User: An aspartate sits beside a patch of leucine and isoleucine on my target, a DUF433 domain-containing protein from Halomonas zhuhanensis, and I have an 88-residue minibinder for that surface.

Target: MHGTCFNRVTFDPSIYNGKACIKNSQVPISTIVRKLASGSSAEQLLADNPYLEDKDILQALEYAAVCVTEIDRRRQGTDLT

Starting binder: SPEDEIERLLFDLAKVFVRVLMDFYRKKKRGKPPNPEDVMKKLAKVVHKVLHKMSPRFGKKISPNKSKKAVKKLIKLLVDGIVYIVDQ

Predicted complex (target, then binder):
């Protein structure tokens, strides 16, 4: 199953205490989620962060989806035990 | 418990919320960029459905004006929760 490869995501303990960030821009994925959720357009987000690419934003959202799904899966598994 | 059921609904809504953002962005890649207000309307519609499902548990009907404020607060709570998960 490809589509879960996060080759644009980095975790550097010295940068935002290891938050998941986009490699080339060091923009936290949580920042991307907040801006899009607040109604900012992808065009405005790219304009505010000229080092971001469209593929970075897509991968950030895919990463967030995996995170939410995985935590929910672990919680449901705990309930079953 | 009522608290456990609410938590389950919030996780379900968080998963739907992120998938709505992903679908919105993927459609942008295939054509004209969607209007940001349309994204917020779709997200608010999803949140509104969840609030109506929760309404019998609170024993009160949510008025239309209070429903709009509750939707905004719930969206903020969901975003904070998703951000917390992503930052872990």
């Amino acid at each position: 199953m490809h589509g879960t490869c996060f080759n644009r995501v980095t975790f550097d303990p010295s940068i935002y205490n290891g938050k998941a960030c986009i490699k080339n821009s060091q923009v936290p994925i949580s920042t991307i989620v907040r801006k899009l959720a607040s109604g900012s357009s992808a065009e405005q987000l790219l304009a505010d962060n000229p080092y971001l690419e469209d593929k970075d934003i897509l991968q950030a959202l895919e990463y967030a989806a995996v995170c939410v799904t995985e935590i929910d899966r672990r919680r449901q598994g705990t309930d079953l035990t | 418990s009522p608290e456990d059921e609410i938590e389950r609904l919030l996780f379900d809504l968080a998963k739907v919320f992120v998938r709505v953002l992903m679908d919105f962005y993927r459609k942008k890649k295939r054509g004209k960029p969607p209007n940001p207000e349309d994204v917020m309307k779709k997200l608010a519609k999803v949140v509104h459905k969840v609030l109506h499902k929760m309404s019998p548990r609170f024993g009160k009907k949510i008025s239309p004006n209070k429903s709009k404020k509750a939707v905004k607060k719930l969206i903020k709570l969901l975003v904070d929760g998703i951000v917390y998960i992503v930052d872990q």

How do they meet?

Reply: The structures here are computed, and every verdict on binding is a prediction from them, not a measurement. That aspartate is the target's Asp54, which hydrogen bonds to the binder's Tyr25. The binder's first and fourth helices cover a largely nonpolar surface with charged edges.

User: What does Y25L do to the binder?

Reply: This variant is a poorer predicted binder, so the start remains the running best. Tyr25 lies against the target's Ala42, Ile57 and Leu58 while bonding to Asp54. Leucine is shorter and has no hydroxyl, but no reliable complex emerges to show what it does instead.

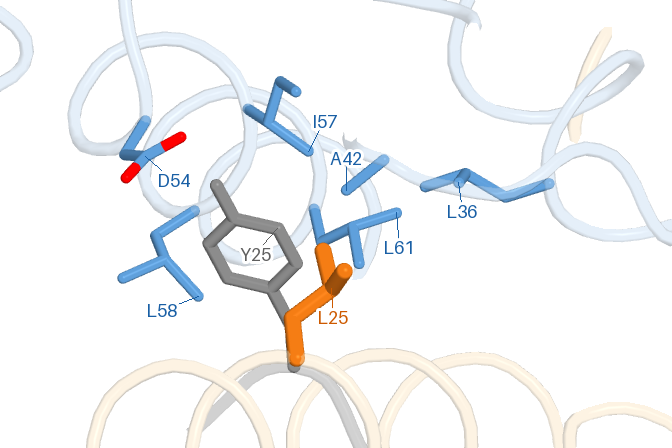
Y25L near the target's Asp54, Ile57 and Leu58, with the old side chain gray, the new one orange and target residues blue. Throughout, dashed lines are the polar contacts of just the one model drawn; the text goes by what most predictions agree on, which may be fewer bonds.

User: And E7I, early in the first helix?

Reply: Predicted binding is stronger, and this becomes the running best. Glu7 only grazes the target's Arg75, whereas isoleucine rests against it. Arginine has a hydrocarbon stem below its charged tip, which may explain why a nonpolar neighbor suits it.

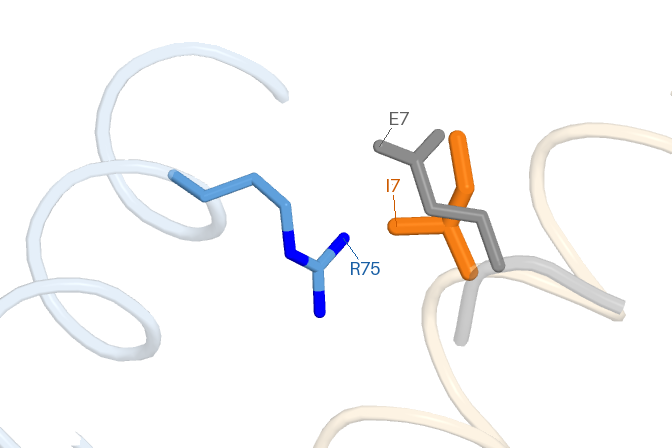
E7I beside the target's Arg75.

User: What about V18I, further along that helix?

Reply: It is predicted to be beneficial and is carried forward. Val18 touches the target's Ala64 and Ala65; isoleucine keeps both and also reaches Leu61. The extra carbon probably fills space over these small alanines.

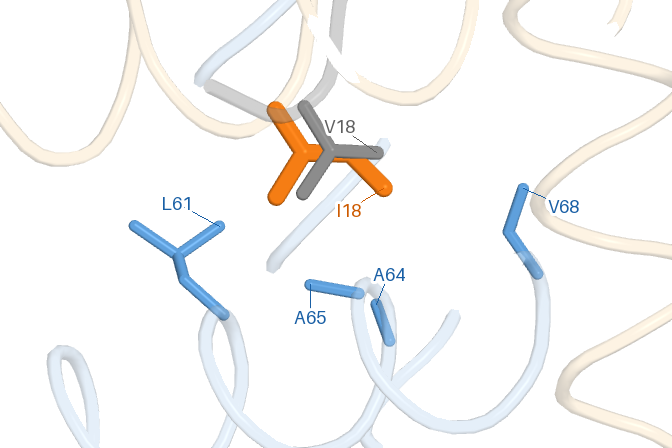
V18I with the target's Leu61, Ala64, Ala65 and Val68.

User: How does F11L compare?

Reply: The substitution is predicted to be neutral and is not kept. Phe11 covers the target's Ile71, Asp72 and Arg75, while leucine trades Arg75 for Val68. The binder's Ala14 and Lys15 also meet Val68 as its Ile82 lets go, so the gains and losses may cancel.

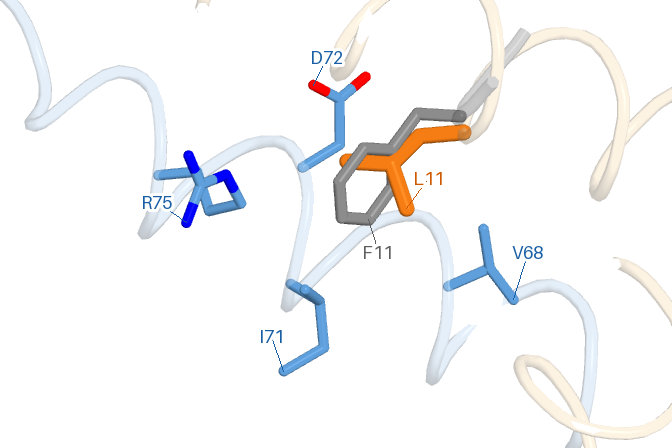
F11L among the target's Val68, Ile71, Asp72 and Arg75.

User: And the same swap in F17L?

Reply: Predicted binding is essentially unchanged, so Phe17 stays. Its ring touches the target's Ala37, and leucine finds no lasting partner, which suggests that this contact contributes little.

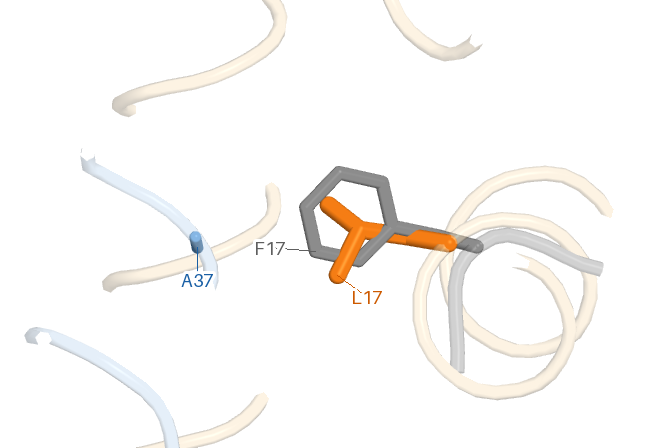
F17L near the target's Ala37.

User: What happens with R26K, I82M, I85V and D87A together?

Reply: The variant is predicted to bind far worse, has no dependable placement, and is dropped. In the running best, the fourth helix sets Ile82 against the target's Val68, and Ile85 against Cys67, Val68 and Ile71. The binder's Asp87 forms a salt bridge with the target's Lys19 and a hydrogen bond with Ser30, while binder Arg26 hardly participates. Alanine cannot make those polar bonds and valine offers less surface, but no single substitution can be blamed.

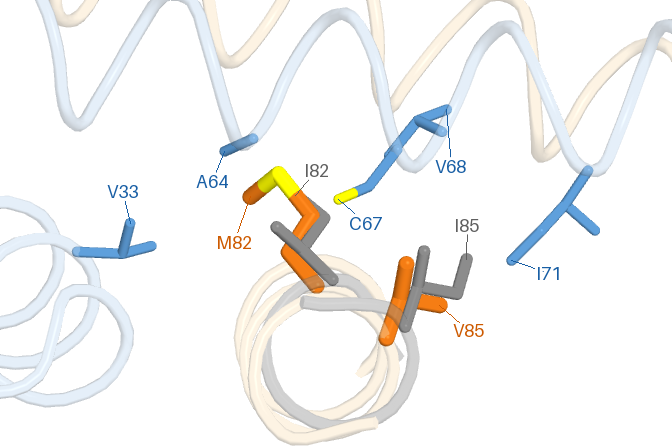
I85V and I82M near the target's Val33, Cys67, Val68 and Ile71.

User: What about R26Q with P36R?

Reply: The pair is predicted to be neutral, and neither is retained. Binder position 26 only skims the target's Leu58 with either side chain. In the second helix, Arg36 keeps proline's contact with the target's Gly39 and adds a hydrogen bond to the Ser38 backbone, without evident benefit.

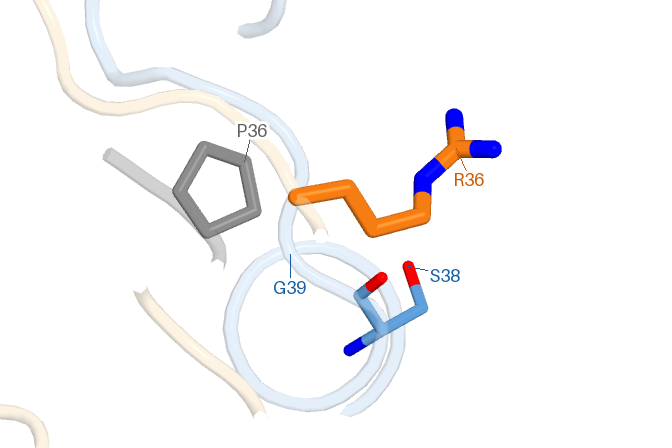
P36R near the target's Ser38 and Gly39, with the old binder laid onto the new pose.

User: How does K15L fare?

Reply: It is predicted to bind about equally well, so Lys15 remains. Lysine touches the target's Thr69 and forms a salt bridge with Asp72; leucine meets Ala65 and Val68 instead, and the binder's Phe11 loses the target's Arg75. Nonpolar contact apparently compensates for the missing charge pair.

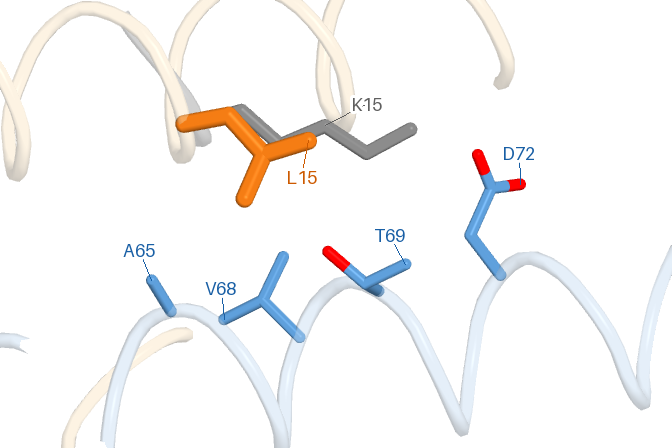
K15L with the target's Ala65, Val68, Thr69 and Asp72.

User: What does Y25L do in the current running best?

Reply: This time it is predicted to be neutral, and it is not adopted. Leucine gives up tyrosine's contacts, including the bond to the target's Asp54, and settles against Leu61. The binder now carries Ile7 and Ile18, which may make it less dependent on the tyrosine.

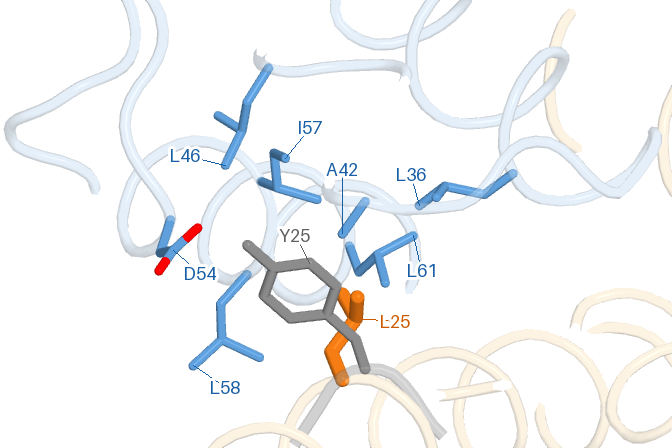
Y25L with the target's Asp54, Ile57, Leu58 and Leu61.

User: And P36R alone?

Reply: Predicted binding holds level, so Pro36 stays. Proline rests on the target's Gly39, while arginine merely brushes Ser38 and Gly39. The backbone hydrogen bond seen earlier is absent, so it seems an unreliable feature.

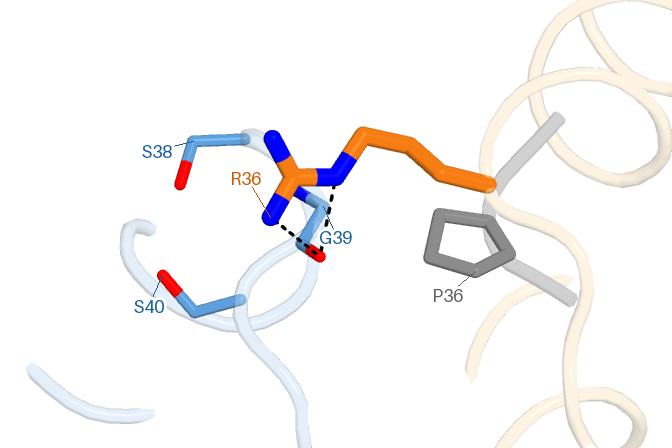
P36R beside the target's Ser38, Gly39 and Ser40.

User: What about M22R with Y25W?

Reply: This is a better predicted binder and the new running best. Arg22 keeps methionine's contact with the target's Leu61 but loses Glu62. Trp25 keeps Ile57 and reaches Leu46, giving up Ala42, Leu58 and the Asp54 bond. Elsewhere, binder Pro33 meets target Glu43, and binder Ile82 meets target Val33. The larger ring may suit this nonpolar patch, though the two substitutions' effects cannot be separated.

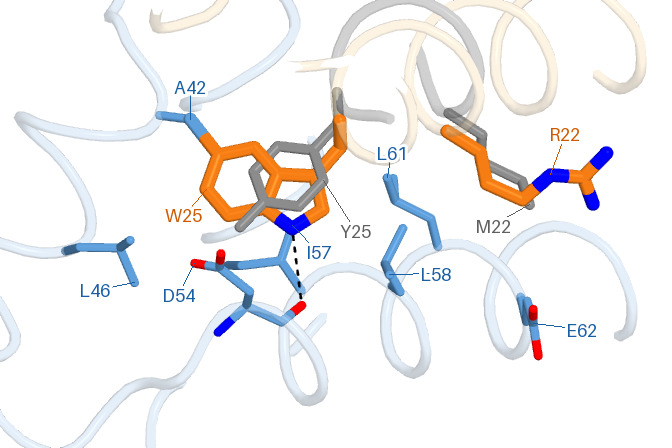
Y25W and M22R with the target's Leu46, Asp54, Ile57, Leu61 and Glu62.

User: And F11N, L21M, W25V and R26Q together?

Reply: Predicted binding is much weaker, and the variant is discarded. Asn11 scarcely reaches the target's Asp72 and Arg75, and loses Ile71, all of which phenylalanine covers. Met21 loses the target's Ala37, Val25 trades Leu46 for Leu58 and Leu61, and Gln26 loses the salt bridge that Arg26 now makes with the target's Glu62. Removing two large rings plausibly leaves nonpolar surface poorly covered, although no substitution is isolated.

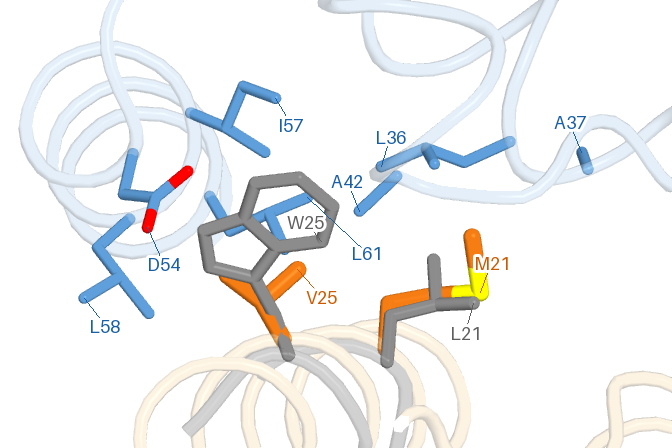
W25V and L21M near the target's Leu36, Ala37, Ile57, Leu58 and Leu61.

User: What comes of F17L, R26E, P36E and L78A?

Reply: The combination is predicted to be deleterious and is not kept. Leu17 again loses the target's Ala37, Glu36 only grazes Gly39 and Ser40, and binder position 78 has no steady partner either way. The binder's Arg26 and Lys28 salt bridges, to the target's Glu62 and Asp54, disappear, though Trp25 gains a hydrogen bond to Asp54. Added negative charge near an acidic surface could be the cause, or an effect of L78A on the binder's own fold.

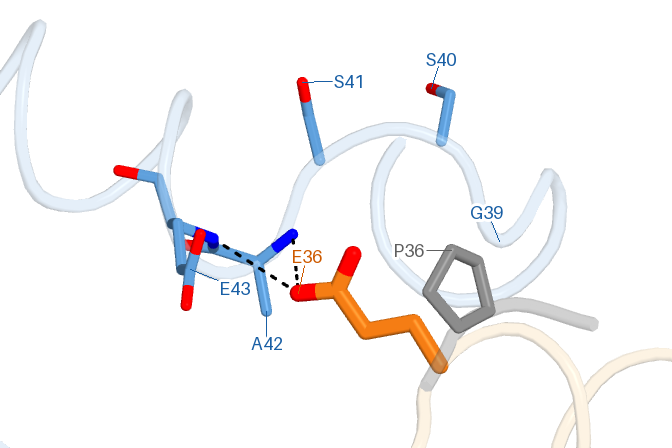
P36E beside the target's Gly39, Ser40 and Glu43.

User: How about R57K with V79T?

Reply: The pair is predicted to be neutral, leaving the running best in place. Position 57, in the binder's third helix, makes no sustained target contact. In the fourth, threonine resembles valine in shape and keeps its contacts with the target's Arg34 and Ala37.

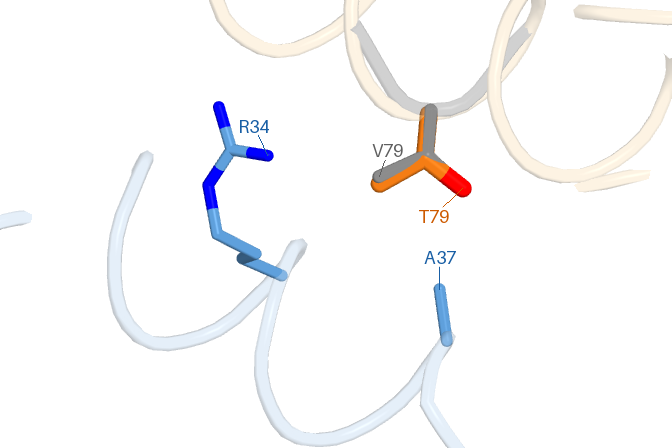
V79T with the target's Arg34 and Ala37.

User: And F11Y, L21Q, W25D and D87R?

Reply: This is a far poorer predicted binder, with no trustworthy pose, and it is set aside. In the running best, Leu21 touches the target's Leu36, Ala37 and Leu61, and Trp25 touches Leu46 and Ile57, so both replacements would bring polar groups to nonpolar surface. Arg87 would face the target's Lys19 with like charge, and Tyr11 would add a hydroxyl near Ile71. Any of these could contribute.

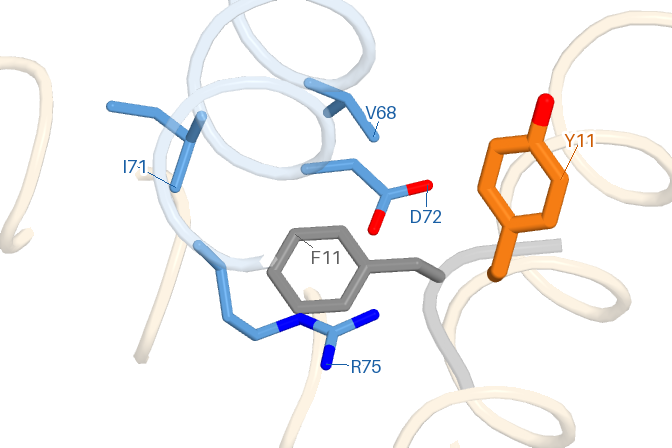
F11Y near the target's Val68, Ile71, Asp72 and Arg75, with the variant laid onto the earlier design's pose.

User: What about W25Y, K29R, V39Q and V79T?

Reply: The variant is predicted to bind better and becomes the running best. Tyr25 gives up the target's Leu46 but regains Ala42, Leu58 and the Asp54 hydrogen bond. Binder Gln39 newly touches target Gly39, Arg29 brushes target Glu43, and Thr79 keeps valine's partners. The binder's Pro34 and Met40 also gain the target's Ser41 and Ser38, while a few contacts elsewhere lapse. Wider coverage of that target loop may help, but the credit belongs to the set.

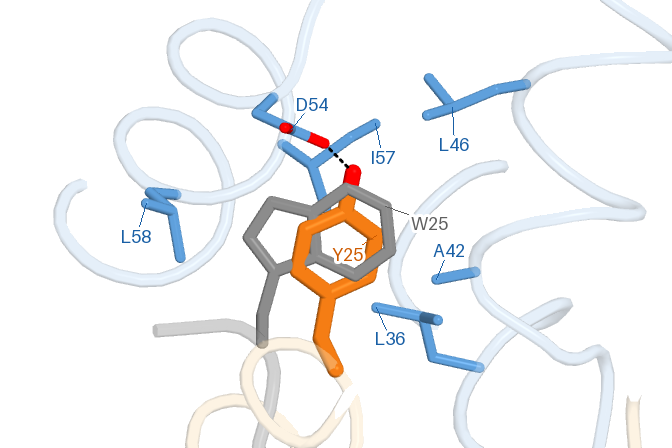
W25Y with the target's Ala42, Leu46, Asp54, Ile57 and Leu58.

User: And K15Y, L43P, I85V and V86Q?

Reply: Predicted binding is far weaker, no convincing complex forms, and the running best stands. The substitutions remove Lys15's salt bridge to the target's Asp72, shorten Ile85, and put a polar group where Val86 meets the target's Ile29, Tyr63 and Ala64. Proline may also disrupt the second helix, where binder Leu43 touches target Ala37. Their separate effects are unknown.

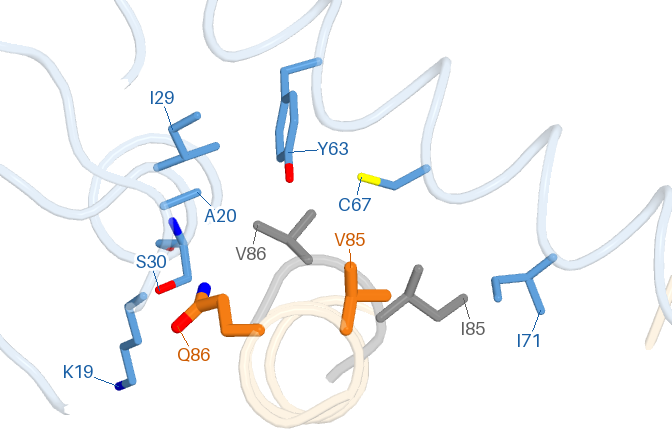
V86Q and I85V near the target's Ile29, Tyr63, Cys67 and Ile71, with the variant laid onto the earlier design's pose.

User: Which design comes out best overall?

Reply: The one carrying E7I, V18I, M22R, K29R, V39Q and V79T, with Tyr25 restored. It is predicted to bind far better than the start, with a confidently modeled interface.

Final binder: SPEDEIIRLLFDLAKVFIRVLRDFYRKKRRGKPPNPEDQMKKLAKVVHKVLHKMSPRFGKKISPNKSKKAVKKLIKLLTDGIVYIVDQ

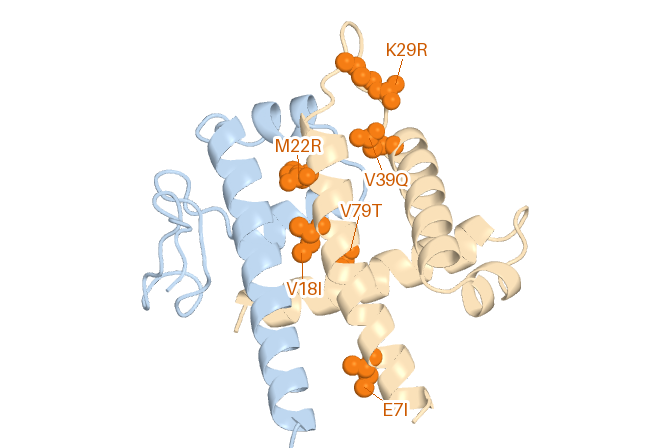
The final complex, with the target pale blue, the binder pale orange and side chains that differ from the start as orange spheres.

User: So what does this target want from a binder?

Reply: The predictions favor close nonpolar coverage from the first helix. The clearest evidence is for isoleucine at binder position 7, against the target's Arg75, and at 18, over Leu61, Ala64 and Ala65. Position 11 accepts phenylalanine or leucine, and Leu21 covers the target's Leu36 and Ala37. At 25, the leading designs have an aromatic ring, with tyrosine also bonding to the target's Asp54, though leucine is tolerated in one background.

In the fourth helix, they favor keeping the nonpolar Ile82, Ile85 and Val86, along with Asp87 opposite the target's Lys19, although these are only changed in groups. Binder positions 15, 17, 36 and 79 tolerate the modest or surface substitutions described as neutral.

The things to avoid, judging from combined substitutions, are polar replacements at binder positions 11, 21 and 86, aspartate at 25, added negative charge near the target's acidic residues, loss of Asp87, and proline within the second helix.